Q: The target is the PilZ domain-containing protein from Gammaproteobacteria bacterium, and the binder is a nanobody, numbered sequentially from its first residue.
Target sequence: MQMSATENSTQEMRGHSRVEVSEVIRVINRQTGMELGRLVNISDEGFMLLGSQPVSEDNILQLSLEFESGENNTSPIQIGVESLWCHSSNDQTQYWSGFYIIDISDEDLERVRHLTG
Starting nanobody sequence: QVQLQESGGGLVQPGGSLRLSCAASGSINSDYVVGWYRQVPGKERELVATIVGEHLTEFADSARGRFTISRGNAKNTVYLQMNNLKPEDTAVYYCWSLNSGGRGEETWGQGTQVTVSS

Computed backbone of the complex, before any changes:
């Protein structure tokens, strides 16, 4: 597909660091409506978030990545995931959680690839 | 297996500054959380600061406003700039990383001593 050539050019221009620092993207559990945390990094296979509450490992979750920009045309990205691990800070105020993406539409997968540059 | 090597520790007077460096044996991409812990003898290690990518940073309350964390132009190095140092900042400082691309594996450096004393 011609999208690969365009995507490669976009990836070169965006580099490694621009995605995860410049945008606040909140991660919402679609089944409960609760915010799990903010997106820290993402690839087309998985992602990490930072939150204030632990996330139980080895669960299948339906999540929504929700943009905070307030700009039009920024619909949530919807994904099914497996929770893989959760690491707490020693004072238990920060929780890093890793997820594997198991279900995502082709359209939303392409949106994820744009976030990774 | 990324390996981490700290440098930049030493003796400094109160109010002074130090810059700690953490060199990684391989590329540290945005899959990694990289940061600094510190440990006073007899206490648990405490988180000081973390960075993901070039700009996503978090700080402990004790460090906020006095310390900054950044990456070098070479993508294998992370710096902790410590300003307005106090005797309470005396500790062994460890570089630390968490590999989010795996299953959250931690890696620790060997530590570097920071001593703040008149």
């Amino acid at each position: 597909m011609q999208m690969s050539a365009t995507e490669n050019s976009t990836q070169e221009m965006r580099g490694h660091s621009r995605v995860e620092v410049s945008e606040v993207i909140r991660v919402i559990n679609r089944q409960t409506g609760m915010e799990l945390g903010r997106l820290v990094n993402i690839s087309d296979e998985g992602f990490m978030l930072l939150g204030s509450q632990p996330v139980s490992e080895d669960n299948i979750l339906q999540l929504s990545l929700e943009f905070e920009s307030g700009e039009n045309n920024t619909s949530p990205i919807q994904i099914g995931v497996e929770s893989l691990w959760c690491h707490s800070s020693n004072d238990q105020t920060q929780y890093w959680s890793g997820f594997y993406i198991i279900d995502i539409s082709d359209e939303d997968l392409e949106r994820v690839r744009h976030l990774t540059g | 297996q990324v390996q981490l090597q700290e440098s930049g520790g030493g003796l400094v007077q109160p109010g002074g500054s130090l810059r700690l460096s953490c060199a990684a044996s391989g590329s540290i991409n945005s899959d990694y959380v990289v940061g600094w812990y510190r440990q006073v003898p007899g206490k648990e290690r405490e988180l000081v600061a973390t960075i993901v990518g070039e700009h996503l940073t978090e700080f402990a309350d004790s460090a906020r406003g006095r310390f900054t964390i950044s990456r070098g132009n070479a993508k294998n190095t992370v710096y902790l700039q410590m300003n307005n140092l106090k005797p309470e900042d005396t500790a062994v400082y460890y570089c630390w990383s968490l590999n989010s691309g795996g299953r959250g594996e931690e890696t620790w450096g060997q530590g570097t001593q920071v001593t703040v004393s008149s």
The structures and binding effects discussed here, plausible as they are, are computed predictions, not measurements. Take V33I+T50L+E58W first. In the starting design, V33 in CDR1 packs against target M48 and W96, while in CDR2 T50 rests on target W96 and E58 on target L50. What happens when all three grow larger and greasier?

A: The variant is a poorer predicted binder, so the starting design remains the baseline. I33 keeps M48 but trades target W96 for W85, L50 stays on W96, and W58 reaches target Q94 and W96. The whole pose shifts, however: S30 loses its backbone hydrogen bond to target N41, and L98 loses its packing on target W96. The added bulk may not fit without moving the binder, though the three edits can't be separated.

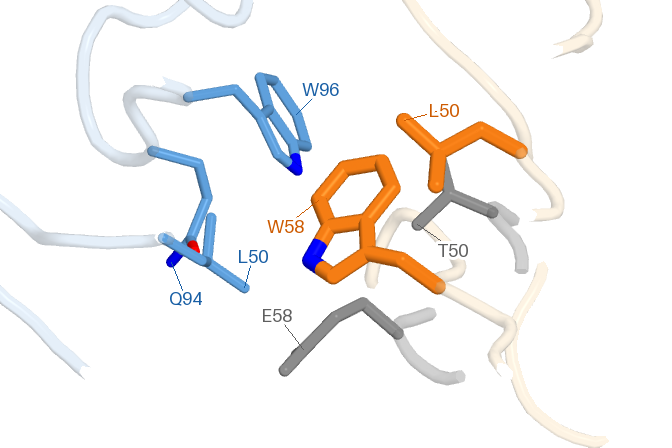
This close-up shows E58W and T50L, with the old side chains gray, the new ones orange and target residues L50, Q94 and W96 blue. Each close-up shows one of several predicted models, with close polar atoms joined by dashes; a bond that most other predictions lack is treated as absent in the text.

Q: Now S100Y, in CDR3. S100 hydrogen-bonds to target N41 and packs on M48 and W85. Could a tyrosine do more there?

A: The calculation strongly disfavors it, and the baseline is unchanged. No reliable placement emerges for Y100, so there are no new contacts to read. As this is a single edit, the loss belongs to it; the likely reason is size, since tyrosine is far bulkier than the serine that sits among those target residues.

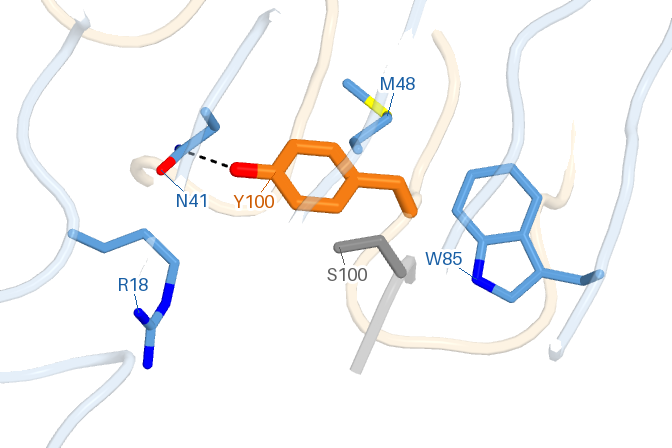
This close-up shows S100Y with target residues R18, N41, M48 and W85.

Q: What about S30K+L56K+E58V? S30, in CDR1, packs on target E20 and makes a backbone hydrogen bond to N41. In CDR2, L56 packs on target V40 and E58 on L50.

A: This is a much poorer predicted binder, and the starting design stays in place. K30 gives up both of its old contacts for a faint touch on target S17 and R18. K56 still packs on V40 and adds a side-chain hydrogen bond to the backbone of V21, while V58 stays on L50. One plausible cost is charge, as K30 now lies near the positive R18, but the edits came together and none can be singled out.

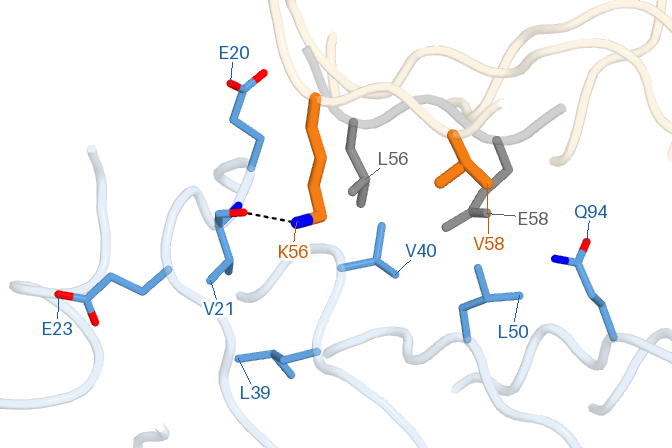
This close-up shows L56K and E58V with target residues E20, V21, E23, L39, V40, L50 and Q94.

Q: Consider D31Q+E54Q+E106S, which removes three acidic side chains. D31 in CDR1 only grazes target N41, E54 in CDR2 has no lasting contact, and E106 in CDR3 hydrogen-bonds to target H87 and packs on it.

A: The prediction is essentially level with the baseline, which therefore stays. Q31 now packs on target R18, and Q54 gains a backbone hydrogen bond to E20. Against that, S106 loses H87 altogether, and R103 elsewhere in CDR3 loses its salt bridge with target D58. The gains and losses may roughly cancel.

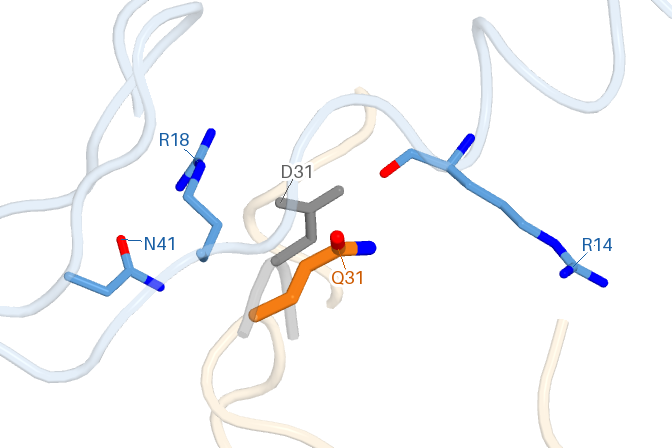
This close-up shows D31Q with target residues R14, R18 and N41.

Q: Next is G53A+L56Y+G104Y. G53 in CDR2 brushes target E20, L56 packs on V40, and G104 in CDR3 lightly meets W85.

A: The calculation disfavors this variant by a wide margin, and the baseline holds. The model gives no dependable pose, so the contacts can't say which edit is to blame. Two small or medium side chains become tyrosines, and crowding is a reasonable suspicion, but no more than that.

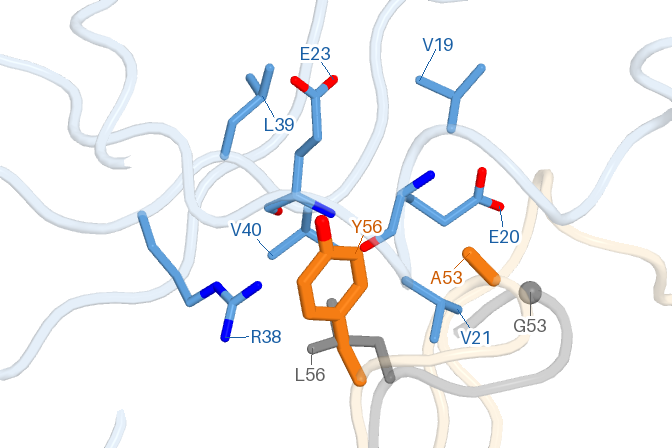
This close-up shows L56Y and G53A, with the variant laid onto the earlier design's pose, and target residues V19, E20, V21, E23, R38, L39 and V40.

Q: How does S30N+V33L+E106H fare? To recap, S30 packs on target E20 with a backbone hydrogen bond to N41, V33 packs on M48 and W96, and E106 hydrogen-bonds to and packs on H87.

A: It is a far poorer predicted binder, and nothing is carried forward. N30 keeps the backbone bond to N41 and adds a side-chain hydrogen bond to the backbone of R18. L33 swaps target M48 for W85, and H106 loses its hold on H87. The pose shifts too, costing T50 its packing on target W96 and E58 its packing on L50. It also brings the binder's D61 close to target D91, where two negative charges would be expected to repel.

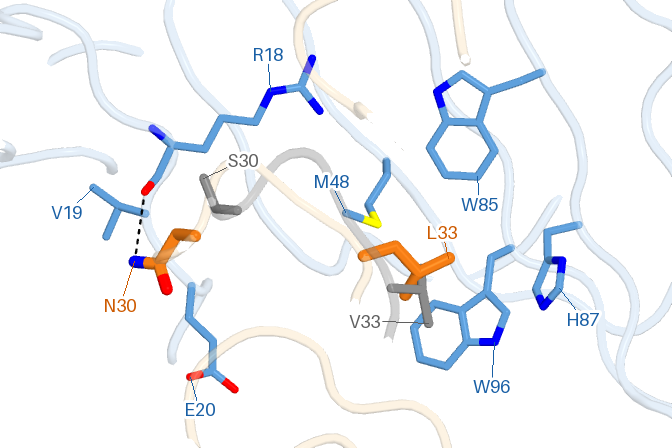
This close-up shows S30N and V33L with target residues R18, V19, E20, M48, W85, H87 and W96.

Q: Then E54K+G102I. E54 has no lasting target contact, and G102, in CDR3, only skims W85.

A: This one is a poorer predicted binder, so the baseline does not move. K54 still finds nothing steady, while I102 packs on target L84. Nearby, R103 loses both its salt bridge with target D58 and its hydrogen bond to the backbone of L84. A greasy contact at 102 may be poor payment for those polar ones.

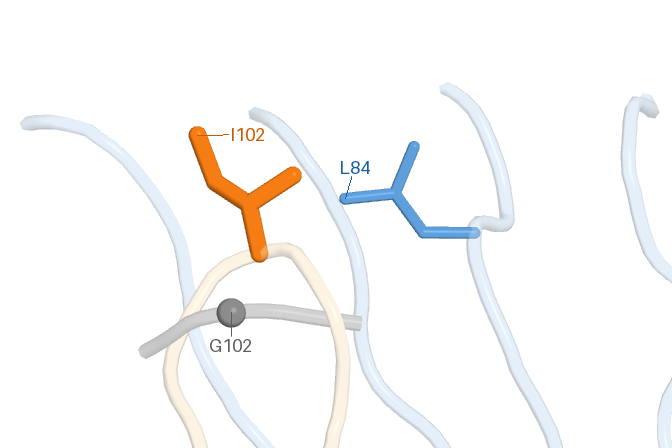
This close-up shows G102I with target residue L84.

Q: And G53H+E106L? G53 barely reaches target E20; E106 hydrogen-bonds to H87 and packs on it.

A: The calculation disfavors it heavily, and the starting design is still the baseline. H53 now packs on E20, and L106 keeps its packing on H87 but not the hydrogen bond. S30 gains a hydrogen bond to the backbone of target R18, whereas R103 again loses its bond to the backbone of L84. That loss may contribute, but the contacts don't account for so large a drop.

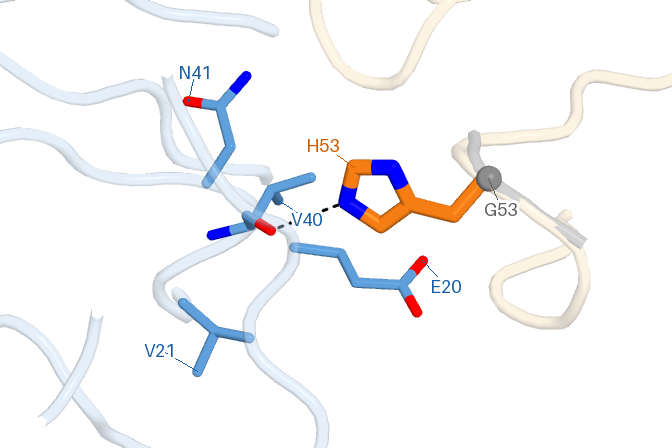
This close-up shows G53H, with the old binder laid onto the new pose, and target residues E20, V21, V40 and N41.

Q: G101R is a single edit in CDR3, at a glycine with no steady target contact. What does a long, positive side chain do there?

A: It is a better predicted binder, and G101R joins the baseline. R101 hydrogen-bonds to the backbone of target E12 and H16 and packs on E12, while S100 gains a backbone hydrogen bond to W85. Arginine's length and polarity probably let it use a stretch of target that glycine leaves empty. This comes despite the like charge of target R18 close by.

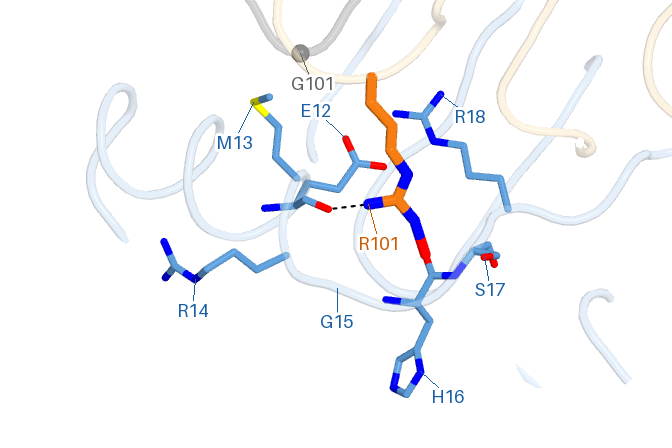
This close-up shows G101R with target residues E12, M13, R14, G15, H16, S17 and R18.

Q: With R101 in place, try S30A+L56V. S30 packs on target V19 and E20 with a backbone hydrogen bond to N41. L56 packs on E20 and V40 and has a backbone hydrogen bond to E20.

A: The calculation favors this variant, and both edits are carried forward. A30 and V56 keep every one of those contacts, as the hydrogen bonds come from the backbone. Elsewhere, Y37 now packs on target N90, L47 packs on Q94, and H55 hydrogen-bonds to E20, while R45 and L47 lose backbone bonds to N90. Smaller side chains seem sufficient at both positions, though the contacts don't show which edit helps.

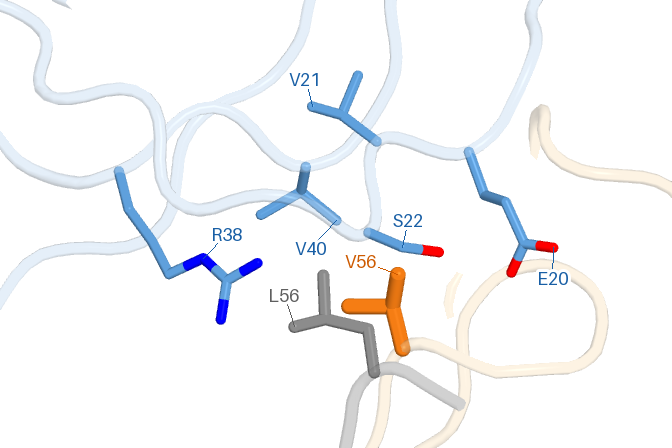
This close-up shows L56V with target residues E20, V21, S22, R38 and V40.

Q: What if those two are reversed and an acid added, as N29D+A30S+V56L? N29, in CDR1, has no steady target contact; A30 and V56 touch what was just described.

A: It is a poorer predicted binder, so A30 and V56 stay. D29 still touches nothing steadily, and S30 and L56 repeat the contacts of the residues they replace. The packing of Y37 on N90 and of L47 on Q94 disappears, as does H55's hydrogen bond to E20. The result agrees with the previous variant, but D29 came along, so the reversal alone isn't proven to be the cause.

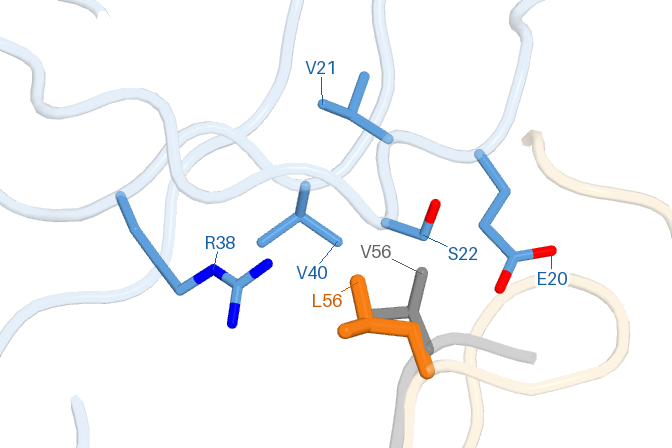
This close-up shows V56L with target residues E20, V21, S22, R38 and V40.

Q: S27F+V33K pairs two CDR1 edits. S27 has no steady contact, and V33 packs on target M48 and W96.

A: This is a much poorer predicted binder, and the baseline is kept. The model finds no trustworthy pose. The lysine is the likelier problem, since it would put a positive charge where valine met greasy M48 and W96, but F27 can't be cleared.

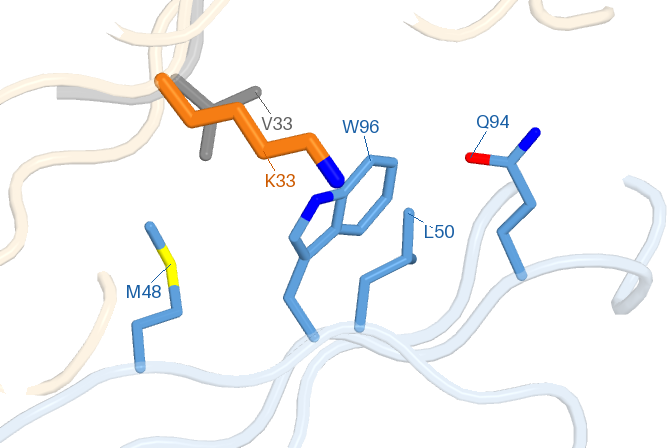
This close-up shows V33K, with the variant laid onto the earlier design's pose, and target residues M48, L50, Q94 and W96.

Q: Now H55N+G102D+E106T. H55, in CDR2, holds target E20 through side-chain and backbone hydrogen bonds and packing. G102 grazes L84 and W85, and E106 hydrogen-bonds to and packs on H87.

A: The calculation favors it, and all three edits enter the baseline. Oddly, the edited positions touch less: N55 only brushes E20 and S22, D102 has no steady contact, and T106 packs on H87 without the hydrogen bond. R101 and R103 also lose salt bridges to target E12 and D58. In return, Y37 packs on S89 and hydrogen-bonds to the backbone of N90, and L47 makes a backbone hydrogen bond to D91. Those framework gains may help, but the contacts don't settle why this variant does better.

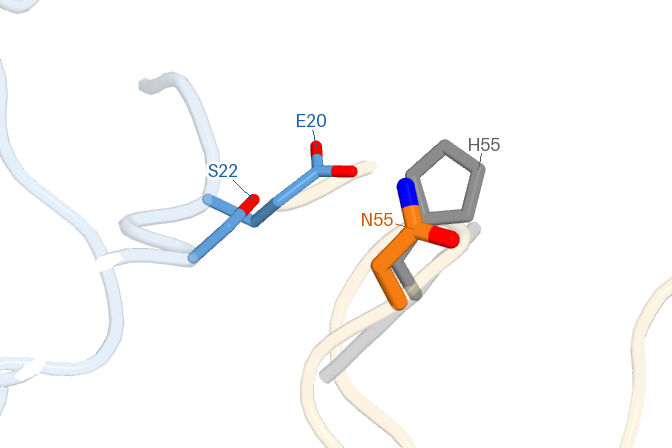
This close-up shows H55N with target residues E20 and S22.

Q: W96N is another single edit. The binder's W96, at the start of CDR3, packs on the target's own W96. Is that pairing needed?

A: Apparently so: the variant is a far poorer predicted binder, and the binder keeps its tryptophan. N96 has no steady target contact, and L47 loses its packing on target W96. N55 does gain hydrogen bonds to target E20, but they don't make up the difference. Asparagine is small and polar, a weak substitute for one aromatic ring system packed on another.

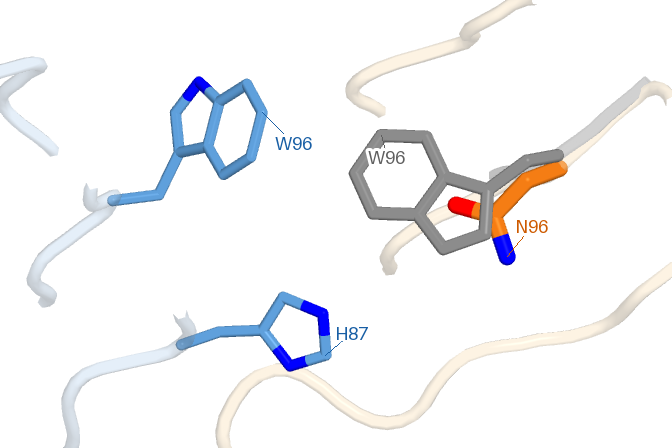
This close-up shows W96N with target residues H87 and W96.

Q: G53L tests position 53 alone. The glycine just touches target E20.

A: It is a poorer predicted binder, so G53 stays. L53 packs on E20, and N55 and V56 gain hydrogen bonds to that same residue, while A30 loses its packing there. More contact has not meant a better prediction; perhaps leucine's bulk is unwelcome, but the contacts leave this largely unexplained.

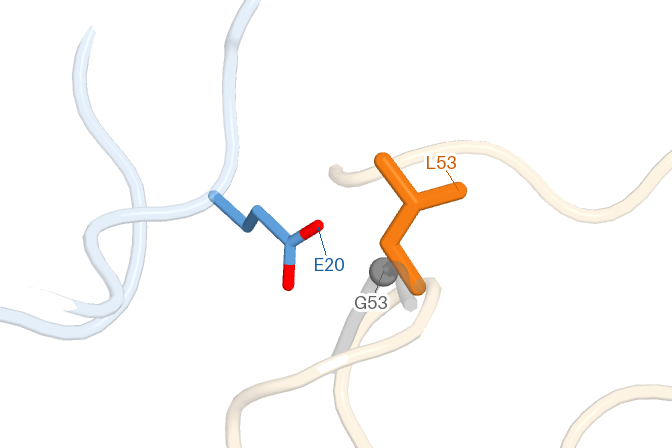
This close-up shows G53L with target residue E20.

Q: And G53L+S100G+G104E? S100 now hydrogen-bonds to target R18 and N41 and packs on M48 and W85. G104 lightly touches W85 and H87.

A: The calculation disfavors it by a large margin, and the baseline stands. No pose is reliable. G53L alone costs less than this, so S100G, G104E or both probably add to the damage. Glycine has no side chain to replace serine's hydrogen bonds, which may be part of it.

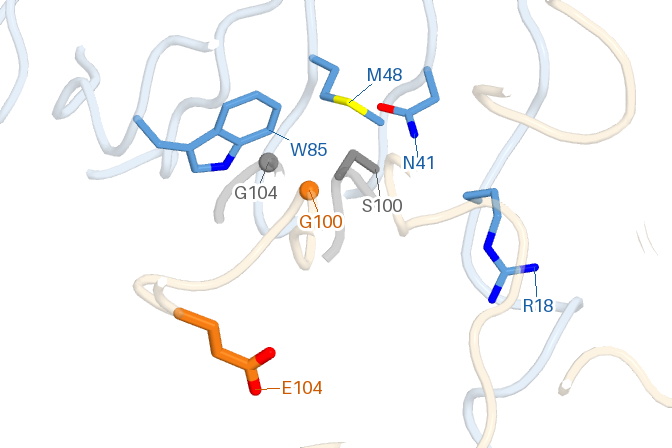
This close-up shows S100G and G104E with target residues R18, N41, M48 and W85.

Q: What does E54Y do? E54, in CDR2, makes a backbone hydrogen bond to target E20.

A: Hardly anything: it is predicted to bind about as well as the baseline, which keeps E54. Y54 makes the same backbone bond, and N55 gains one to E20. Since the main contact at 54 comes from the backbone, the side chain may matter little.

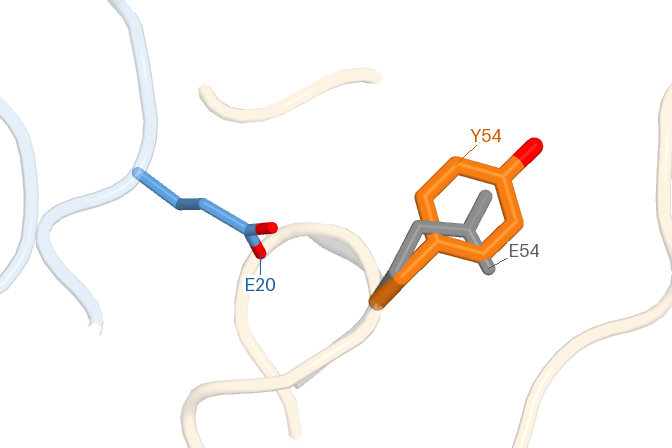
This close-up shows E54Y with target residue E20.

Q: Which design comes out on top, and how does it differ from the start?

A: The best is the variant that brought in H55N+G102D+E106T, on top of G101R and S30A+L56V. It is a far better predicted binder than the starting design.
Best design sequence: QVQLQESGGGLVQPGGSLRLSCAASGSINADYVVGWYRQVPGKERELVATIVGENVTEFADSARGRFTISRGNAKNTVYLQMNNLKPEDTAVYYCWSLNSRDRGETTWGQGTQVTVSS

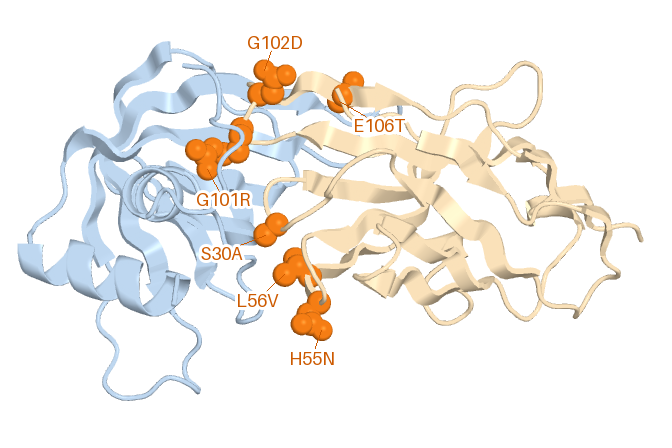
The whole final complex is shown with the target pale blue, the binder pale orange and the side chains that differ from the start as orange spheres.

Q: So what does this target want from a binder?

A: The predictions favor a greasy, aromatic center with polar contacts around it. The binder's W96 should stay aromatic against the target's W96, as the single change to asparagine shows. L98 packs on target W85, H87 and W96 and was never edited, so its importance is inferred from contacts alone. Position 33 suits valine against M48 and W96: isoleucine, leucine and lysine all appear in poorer variants, though always with other edits.

Position 100 wants a small polar side chain. Tyrosine alone is strongly disfavored, and glycine fails in company. Position 101 rewards arginine, which reaches the target's backbone near H16, and this is the clearest single gain. R103 is worth protecting for its hydrogen bond to the backbone of L84, which is missing in two of the poorer variants.

In CDR2, keep glycine at 53; leucine alone is disfavored, and alanine and histidine occur only in poorer combinations. Position 56 seems to want a modest greasy residue against V40, with valine favored alongside A30, and lysine and tyrosine best avoided. Position 54 tolerates tyrosine. At 58, tryptophan and valine appear only in poorer combinations, so glutamate is the safer choice.

N55, D102 and T106 are favored as a set, with their separate worth unknown. Above all, extra bulk or extra contacts are no guarantee: several variants gain contacts and are still predicted to bind less well.